# Editing a minibinder against a Pseudomonas Arc-like protein

The starting design is a helical, 64-residue minibinder that rests its first and third helices against an Arc-like DNA binding domain-containing protein from Pseudomonas. All structures and binding effects here are computer predictions, not measurements.

Target: MVPLLSIPPWSIIAAMSREDSQFKLRLPANLREQIEQAAKESKRSLNAEIVARLENSAQALLPADEVMPAKKAKEIASAARKNLAAEVRALVIDRLNEAIRQGASFVSVDLTVFPLMAHEDRASNEIADPIEAELISAGYSISWDGPGHMYISF

Starting design: DRFRREQSEQFLLFLRERIKKRMGIDVSPKDFTDESLEELLRKGGMSEKMVADQLAIFRRKKAQ

The predicted pose of the binder on its target:
């Protein structure tokens, strides 16, 4: 309730440093709801969730001459895997829908465009499991030629 | 060759992690046979069609 002008200059400067890039961002309603849900799951504000996602998107957050603490590295890698999982899911669904429109009963989805799907055995399994479970629940039959190639039959 | 070997190794390591995650058993890929992999996949919850399809890929990789 105290007006901003009644705050000492140092307080204004500190607040402006934390808020000096304020701008209005127009988000589609479904995207805003998704980010609000993610913020709730991460137990942080909507602003903090958006900032974290932007920081993760900008790989250059890592100082060249410093070793990142492992706990923070795990957090960044976990967020990156969630983003990758969404991209993998979108590609899989796009390829499946394309095959359906063409009258096919089978599609081979090449996921090697994503480095973790091409080489990582543990991370790729974490990414593969949710989309596989979703497709199996919808009635599709799934097999894998490594993490980089998903076969869907229907 | 090196590319084909890498693809086969990635395939087997991916299966190892799936079995380990779903069954809590860490089986070396060197110990996979048609029969042992079939049983592990079935016990891990794959449908008969999915097991058959996955085995066909495994057999193709062995033939390379």
């Amino acid at each position: 309730m105290v007006p901003l002008l009644s705050i000492p200059p140092w307080s204004i400067i500190a607040a402006m440093s934390r808020e000096d890039s304020q701008f209005k961002l127009r988000l589609p309603a479904n995207l805003r709801e998704q980010i609000e849900q993610a913020a709730k799951e991460s137990k942080r504000s909507l602003n903090a969730e958006i900032v974290a996602r932007l920081e993760n998107s900008a790989q250059a957050l890592l100082p060249a001459d410093e070793v990142m603490p492992a706990k923070k590295a795990k957090e960044i890698a976990s967020a990156a895997r969630k983003n990758l999982a969404a991209e993998v899911r979108a590609l899989v669904i796009d390829r499946l829908n394309e095959a359906i429109r063409q009258g096919a009963s089978f599609v081979s989805v090449d996921l090697t465009v994503f480095p973790l799907m091409a080489h990582e055995d543990r991370a790729s399994n974490e990414i593969a499991d949710p989309i596989e479970a979703e497709l199996i629940s919808a009635g599709y039959s799934i097999s894998w030629d490594g993490p980089g190639h998903m076969y869907i039959s229907f | 060759d090196r590319f084909r070997r890498e693809q086969s190794e990635q395939f087997l390591l991916f299966l190892r992690e799936r079995i380990k995650k779903r069954m809590g058993i860490d089986v070396s890929p060197k110990d996979f046979t048609d029969e042992s992999l079939e049983e592990l996949l079935r016990k891990g919850g794959m449908s008969e069609k999915m097991v058959a399809d996955q085995l066909a890929i495994f057999r193709r990789k062995k033939a390379q």

Helix 1 lies along a target helix and the nearby loops, while helix 3 meets the target's strands. Edited residues always belong to the binder, and each mutant is built from, and compared with, the best design so far.

## Phe11 to Tyr

Q: Would skipping Phe11 to Tyr mean missing a better binder?

A: No, predicted binding declines sharply. In helix 1, Phe11 rests against target Asp145 and Gly146. The mutant has no reliable placement, so the added hydroxyl may be hard to accommodate.

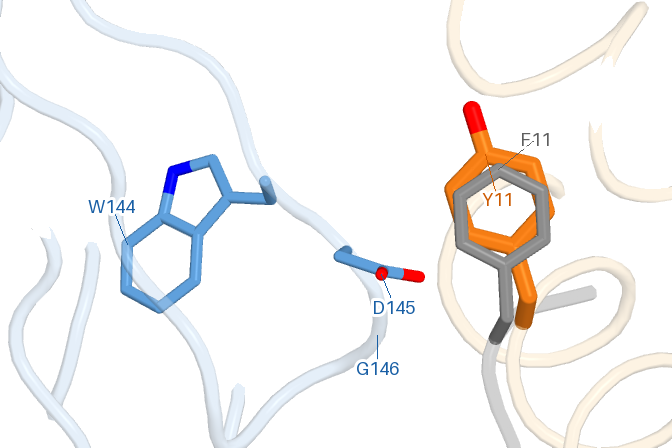
Phe11 to Tyr near Trp144, Asp145 and Gly146, with the old side chain gray, the new orange and target residues blue. Dashes in these pictures mark polar contacts in a single prediction; the text follows the consensus of the predictions, so the two can differ.

## Phe14 to Leu

Q: Does Phe14 to Leu weaken or strengthen the grip?

A: It greatly weakens the predicted grip, leaving the docking uncertain. Phe14, in helix 1, nestles among target Asn125, Trp144, Gly146 and Pro147. Leucine probably cannot cover the same surface as the ring.

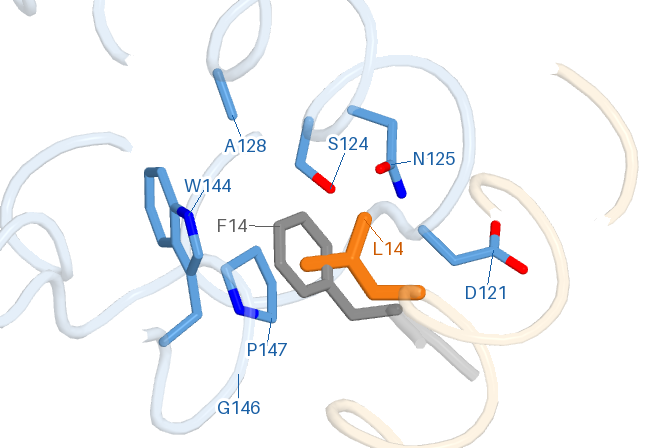
Phe14 to Leu, overlaid on the earlier pose, near target Asn125, Trp144 and Pro147.

## Lys49 to Glu

Q: How does Lys49 to Glu affect the favourability of binding?

A: Computed favourability plunges, and no dependable pose emerges. Lys49, in helix 3, touches target Ser141. Reversing its charge may be costly against this acidic site.

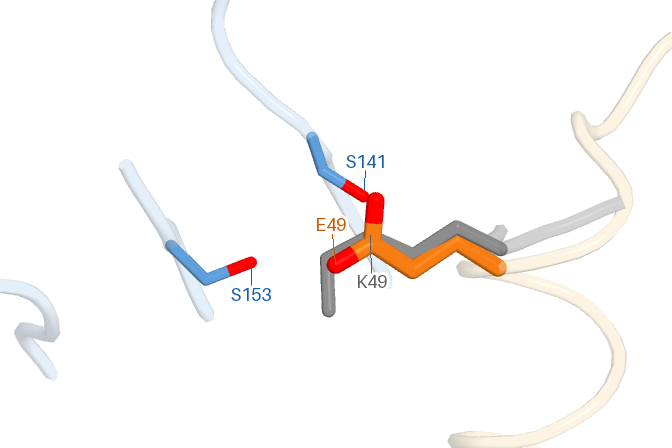
Lys49 to Glu, overlaid on the earlier pose, near target Ser141 and Ser153.

## Arg18 to Gln and Ser28 to Asp

Q: What would you anticipate from Arg18 to Gln with Ser28 to Asp?

A: A large predicted decline, without a settled pose. In helix 1, Arg18 forms salt bridges with target Asp129 and Glu132, which neutral glutamine cannot replace. Loop residue Ser28 has no lasting contact, but the two effects cannot be separated.

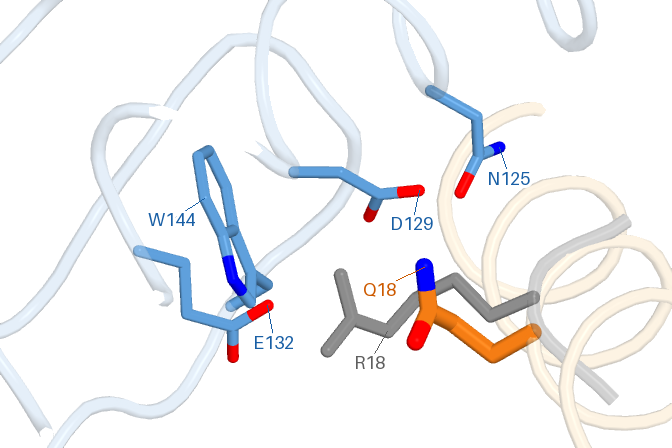
Arg18 to Gln, overlaid on the earlier pose, near target Asp129 and Glu132.

## Glu9 to Arg

Q: Does Glu9 to Arg undermine what the design does well?

A: No, predicted binding improves greatly, and Arg9 is carried forward. Neither side chain at this helix 1 position holds a target contact. Nearby, binder Gln10 gains contact with target His119 and a hydrogen bond to the Glu120 backbone. Binder Phe14 also reaches Glu120, while Phe11 leaves target Gly146. The added positive charge may help the helix settle against an acidic surface.

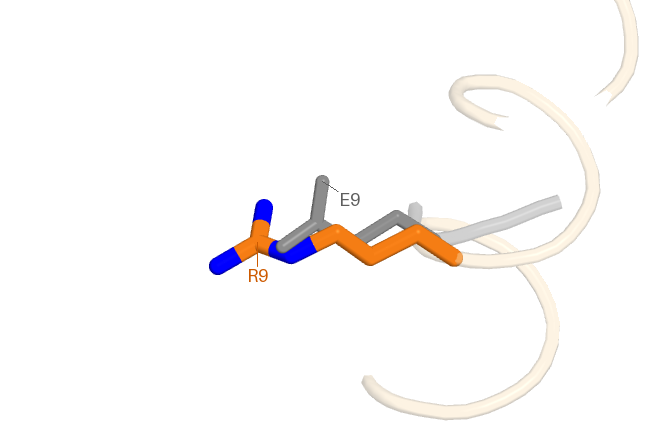
Glu9 to Arg, with no target residue close enough to show.

## Lys61 to His

Q: I'm tempted to drop Lys61 to His. Would I miss a better binder?

A: Yes, it is predicted to bind better, and His61 stays. This helix 3 position trades a salt bridge with target Asp145 for a hydrogen bond. The less flexible histidine may be cheaper to hold in place.

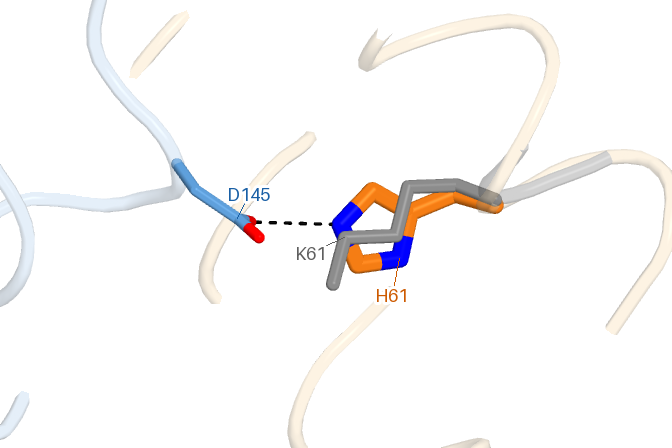
Lys61 to His beside target Asp145.

## His61 to Phe

Q: Could you advise whether His61 to Phe tightens or loosens the grip?

A: It loosens the modelled grip severely, with no trustworthy placement. Phenylalanine keeps a ring but cannot hydrogen-bond to target Asp145, suggesting that a polar partner is needed.

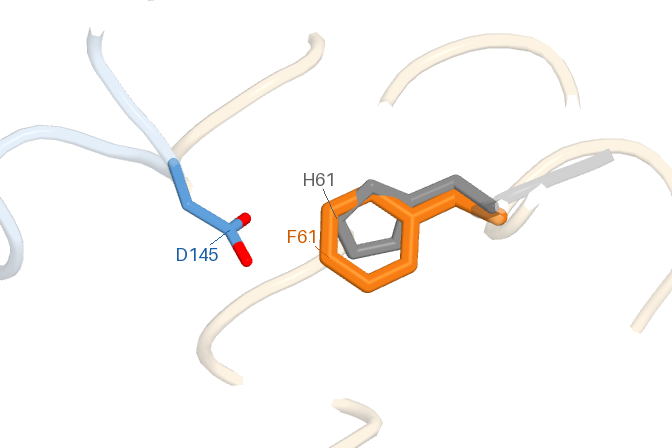
His61 to Phe, overlaid on the earlier pose, beside target Asp145.

## Ser28 to Ala

Q: How does Ser28 to Ala affect binding energetics?

A: They are predicted to be about the same, so Ser28 remains. Neither loop residue engages the target steadily, though binder Glu17 gains contact with target Glu120.

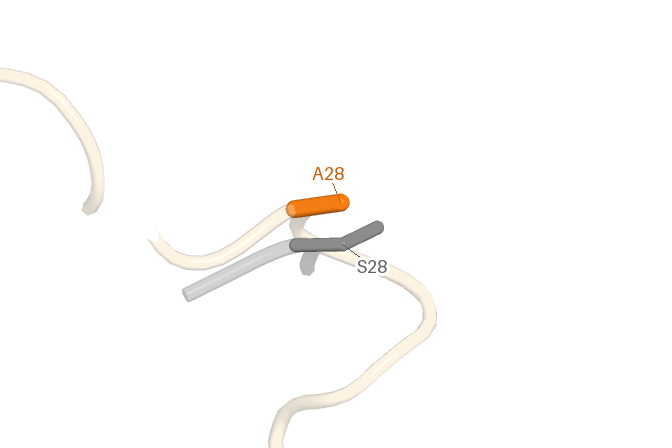
Ser28 to Ala, with no target residue in range.

## Leu13 to Met and Gln54 to Tyr

Q: If you tried Leu13 to Met with Gln54 to Tyr, what would you expect?

A: A steep fall in predicted binding, and uncertain docking. Leu13, in helix 1, now touches target Glu120. Gln54, in helix 3, hydrogen-bonds to the backbone of target Trp144, a bond that bulky tyrosine may disrupt. Either edit could be responsible.

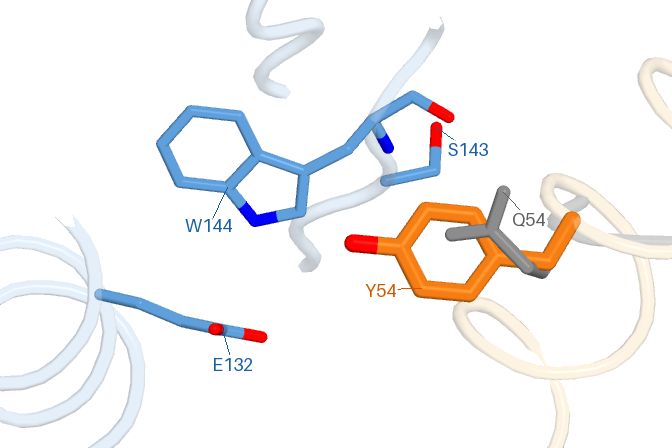
Gln54 to Tyr, overlaid on the earlier pose, near target Ser143 and Trp144.

## Phe14 to Glu

Q: Does Phe14 to Glu undercut the best design so far?

A: Yes, predicted binding suffers heavily, and no credible pose is found. Phe14 now also touches target Glu120 and Ala128. Glutamate removes the ring and probably brings an unwelcome charge near Glu120.

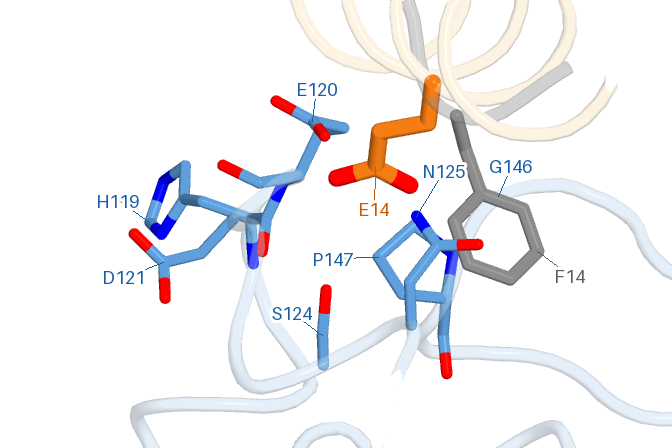
Phe14 to Glu, overlaid on the earlier pose, near target Glu120, Asn125 and Pro147.

## Lys21 to Arg and Arg22 to Lys

Q: Would passing over Lys21 to Arg with Arg22 to Lys cost us a better binder?

A: Yes, predicted binding improves, and both helix 1 edits are kept. Arg21 preserves the salt bridge to target Asp129 and now lies against Asn125 and Glu126. Lys22 still pairs with target Glu132 but gives up Asp129. Arginine's broader reach may help, though neither edit is tested alone.

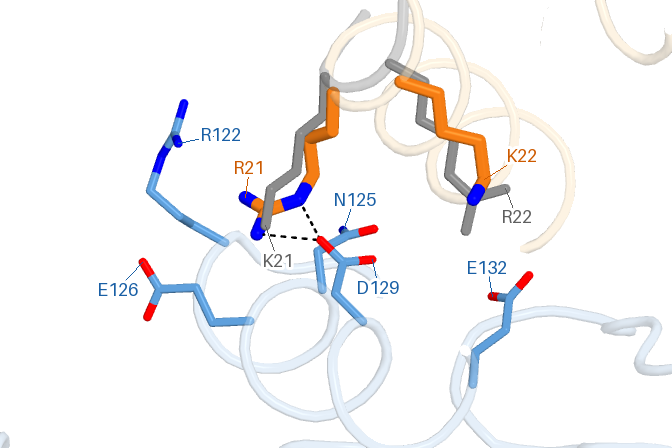
Lys21 to Arg and Arg22 to Lys near target Asn125, Glu126, Asp129 and Glu132.

## Val51 to Ile

Q: Does Val51 to Ile strengthen or weaken the hold?

A: Neither, the computed hold is essentially unchanged, and Val51 stays. Both side chains lack a persistent target contact at this helix 3 position.

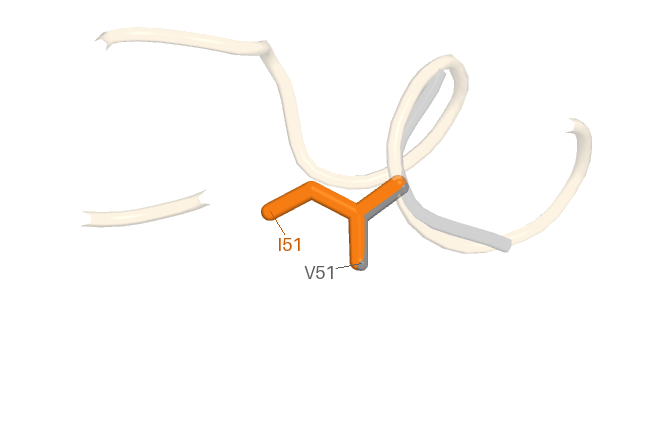
Val51 to Ile, with no target residue nearby.

## Gln10 to Leu and Phe14 to Leu

Q: How favourable is binding after Gln10 to Leu with Phe14 to Leu?

A: Far less favourable in the prediction, which finds no reliable pose. Leucine's side chain cannot supply Gln10's hydrogen bond to target Glu120. However, Phe14 to Leu was already damaging alone, so Gln10's share is unclear.

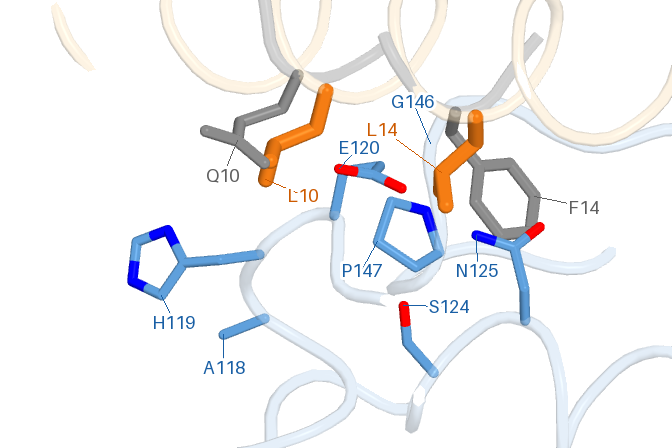
Gln10 to Leu and Phe14 to Leu, overlaid on the earlier pose, near target His119, Glu120 and Asn125.

## Leu13 to His and Lys49 to Arg

Q: What outcome would you anticipate for Leu13 to His with Lys49 to Arg?

A: A major decline in predicted binding. His13 still touches target Glu120, and Arg49 target Ser141. Yet binder Gln10 loses target His119 and its Glu120 hydrogen bond, and binder Glu17 leaves target Asn125. Helix 1 may have shifted, though neither edit can be singled out.

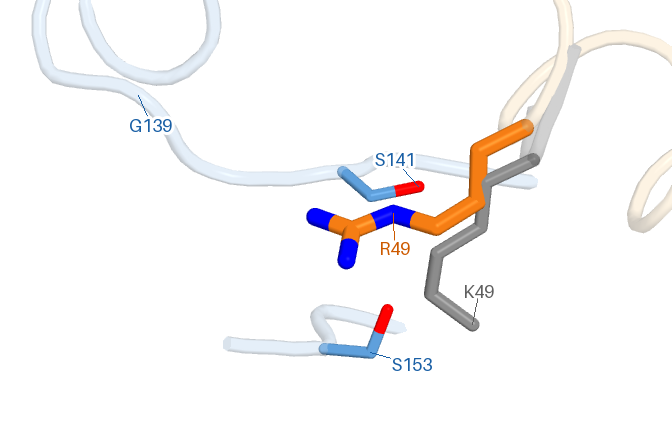
Lys49 to Arg near target Gly139, Ser141 and Ser153.

## Arg4 to Glu

Q: Does Arg4 to Glu undermine the existing interface?

A: No, predicted binding keeps pace, and Arg4 is retained. Neither residue makes steady target contact from early in helix 1. Charge therefore seems to matter only at certain positions.

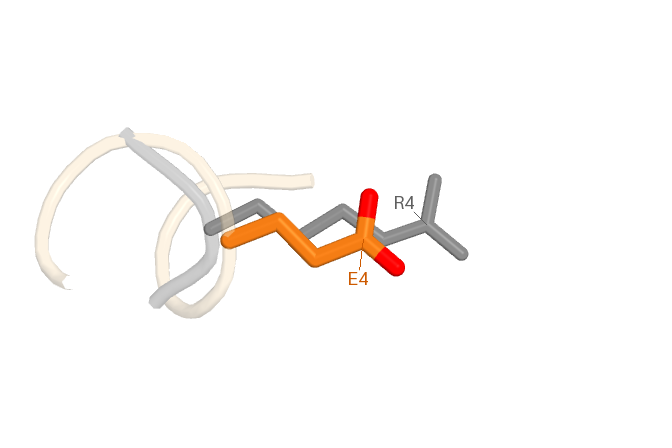
Arg4 to Glu, with no target residue close enough to draw.

## Phe14 to Met

Q: If I drop Phe14 to Met, do I miss a better binder?

A: No, predicted binding is far poorer and the placement doubtful. Flexible methionine, like leucine, is hydrophobic but apparently cannot reproduce the flat ring's fit against target Trp144, Gly146 and Pro147.

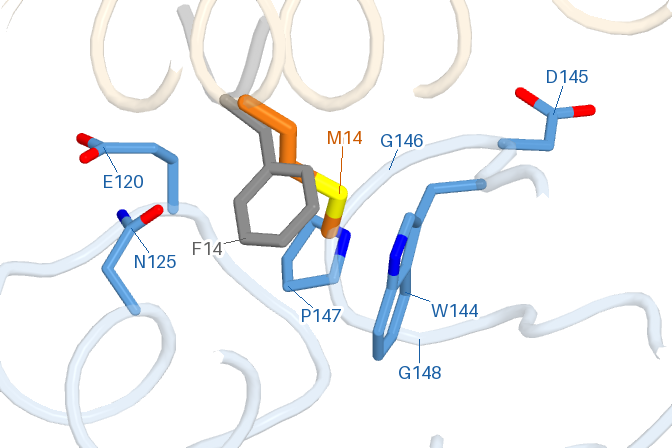
Phe14 to Met, overlaid on the earlier pose, near target Trp144, Gly146 and Pro147.

## Arg42 to Lys

Q: Is the grip weaker or stronger with Arg42 to Lys?

A: Neither, the predicted grip holds about level, so Arg42 remains. This helix 2 edit preserves charge, and neither residue keeps hold of the target.

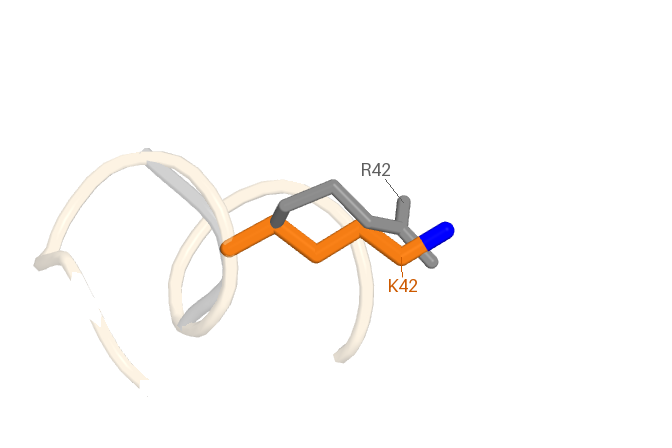
Arg42 to Lys, with no target residue within drawing range.

## Gln10 to His and Met50 to Phe

Q: What happens to binding favourability with Gln10 to His and Met50 to Phe?

A: It drops steeply in the model. His10 keeps target His119 but loses the Glu120 hydrogen bond. In helix 3, Met50 spans target Ile136, Ser141 and Ile142, whereas rigid Phe50 reaches only Ile142. Binder Gln54 gains target Ser143, and binder Arg21 loses target Glu126. Both edits plausibly contribute.

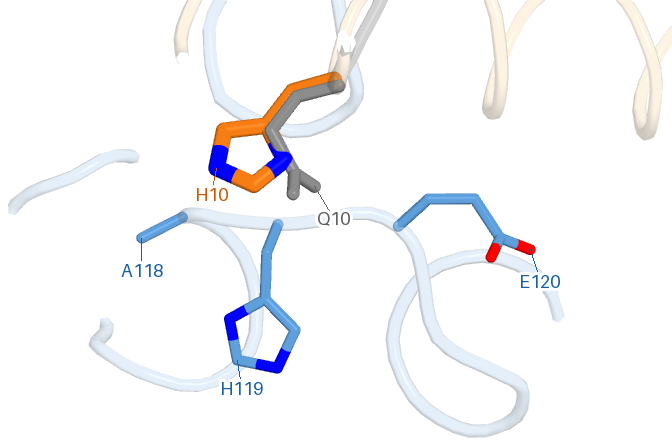
Gln10 to His near target Ala118, His119 and Glu120.

## Glu17 to Asn

Q: What would you expect from Glu17 to Asn?

A: A decline in predicted binding, so Glu17 stays. In helix 1, Glu17 touches target Asn125 and sits near the like-charged Glu120. Asn17 replaces that apparent repulsion with a hydrogen bond but loses Asn125. These contacts do not clearly explain the decline.

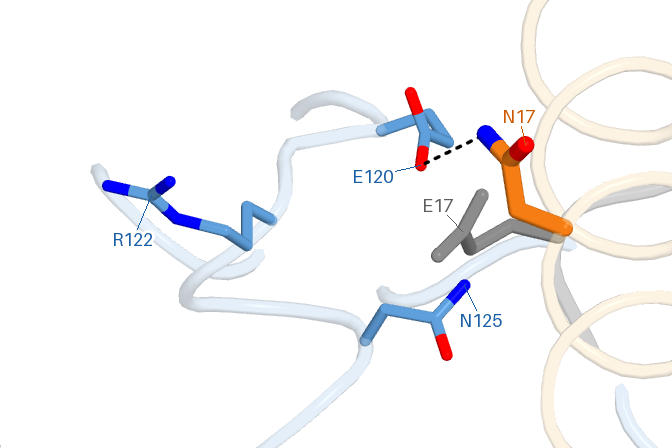
Glu17 to Asn near target Glu120, Arg122 and Asn125.

## What this target wants

The best design overall combines Glu9 to Arg, Lys61 to His, Lys21 to Arg and Arg22 to Lys. It is predicted to bind far better than the starting design, with a confidently modelled interface.

Final design: DRFRREQSRQFLLFLRERIKRKMGIDVSPKDFTDESLEELLRKGGMSEKMVADQLAIFRRHKAQ

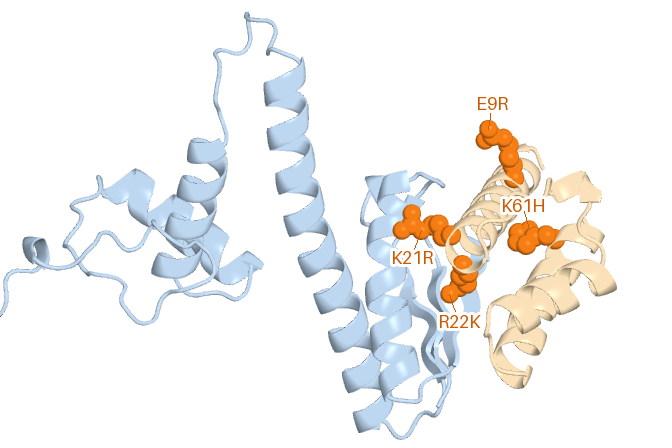
The final complex, with the target pale blue, the binder pale orange and changed side chains as orange spheres.

On helix 1, the predictions favor phenylalanine at position 11, against target Asp145, and at 14, beside target Trp144, Gly146 and Pro147. They favor positive side chains at 18, 21 and 22, facing target Asp129 and Glu132, and arginine over glutamate at 9. Gln10 and Leu13 meet the target loop at Glu120, although they are changed only in paired edits.

On helix 3, the favored design places Lys49, Met50 and Ile57 against the target's strands, with Gln54 bonding to the Trp144 backbone. Binder Arg60 and His61 provide a salt bridge and a hydrogen bond to target Asp145.

The predictions argue against tyrosine at 11, losing the ring at 14, asparagine at 17, glutamate at 49 and phenylalanine at 61. Single edits at 4, 28, 42 and 51, outside the interface, make little predicted difference.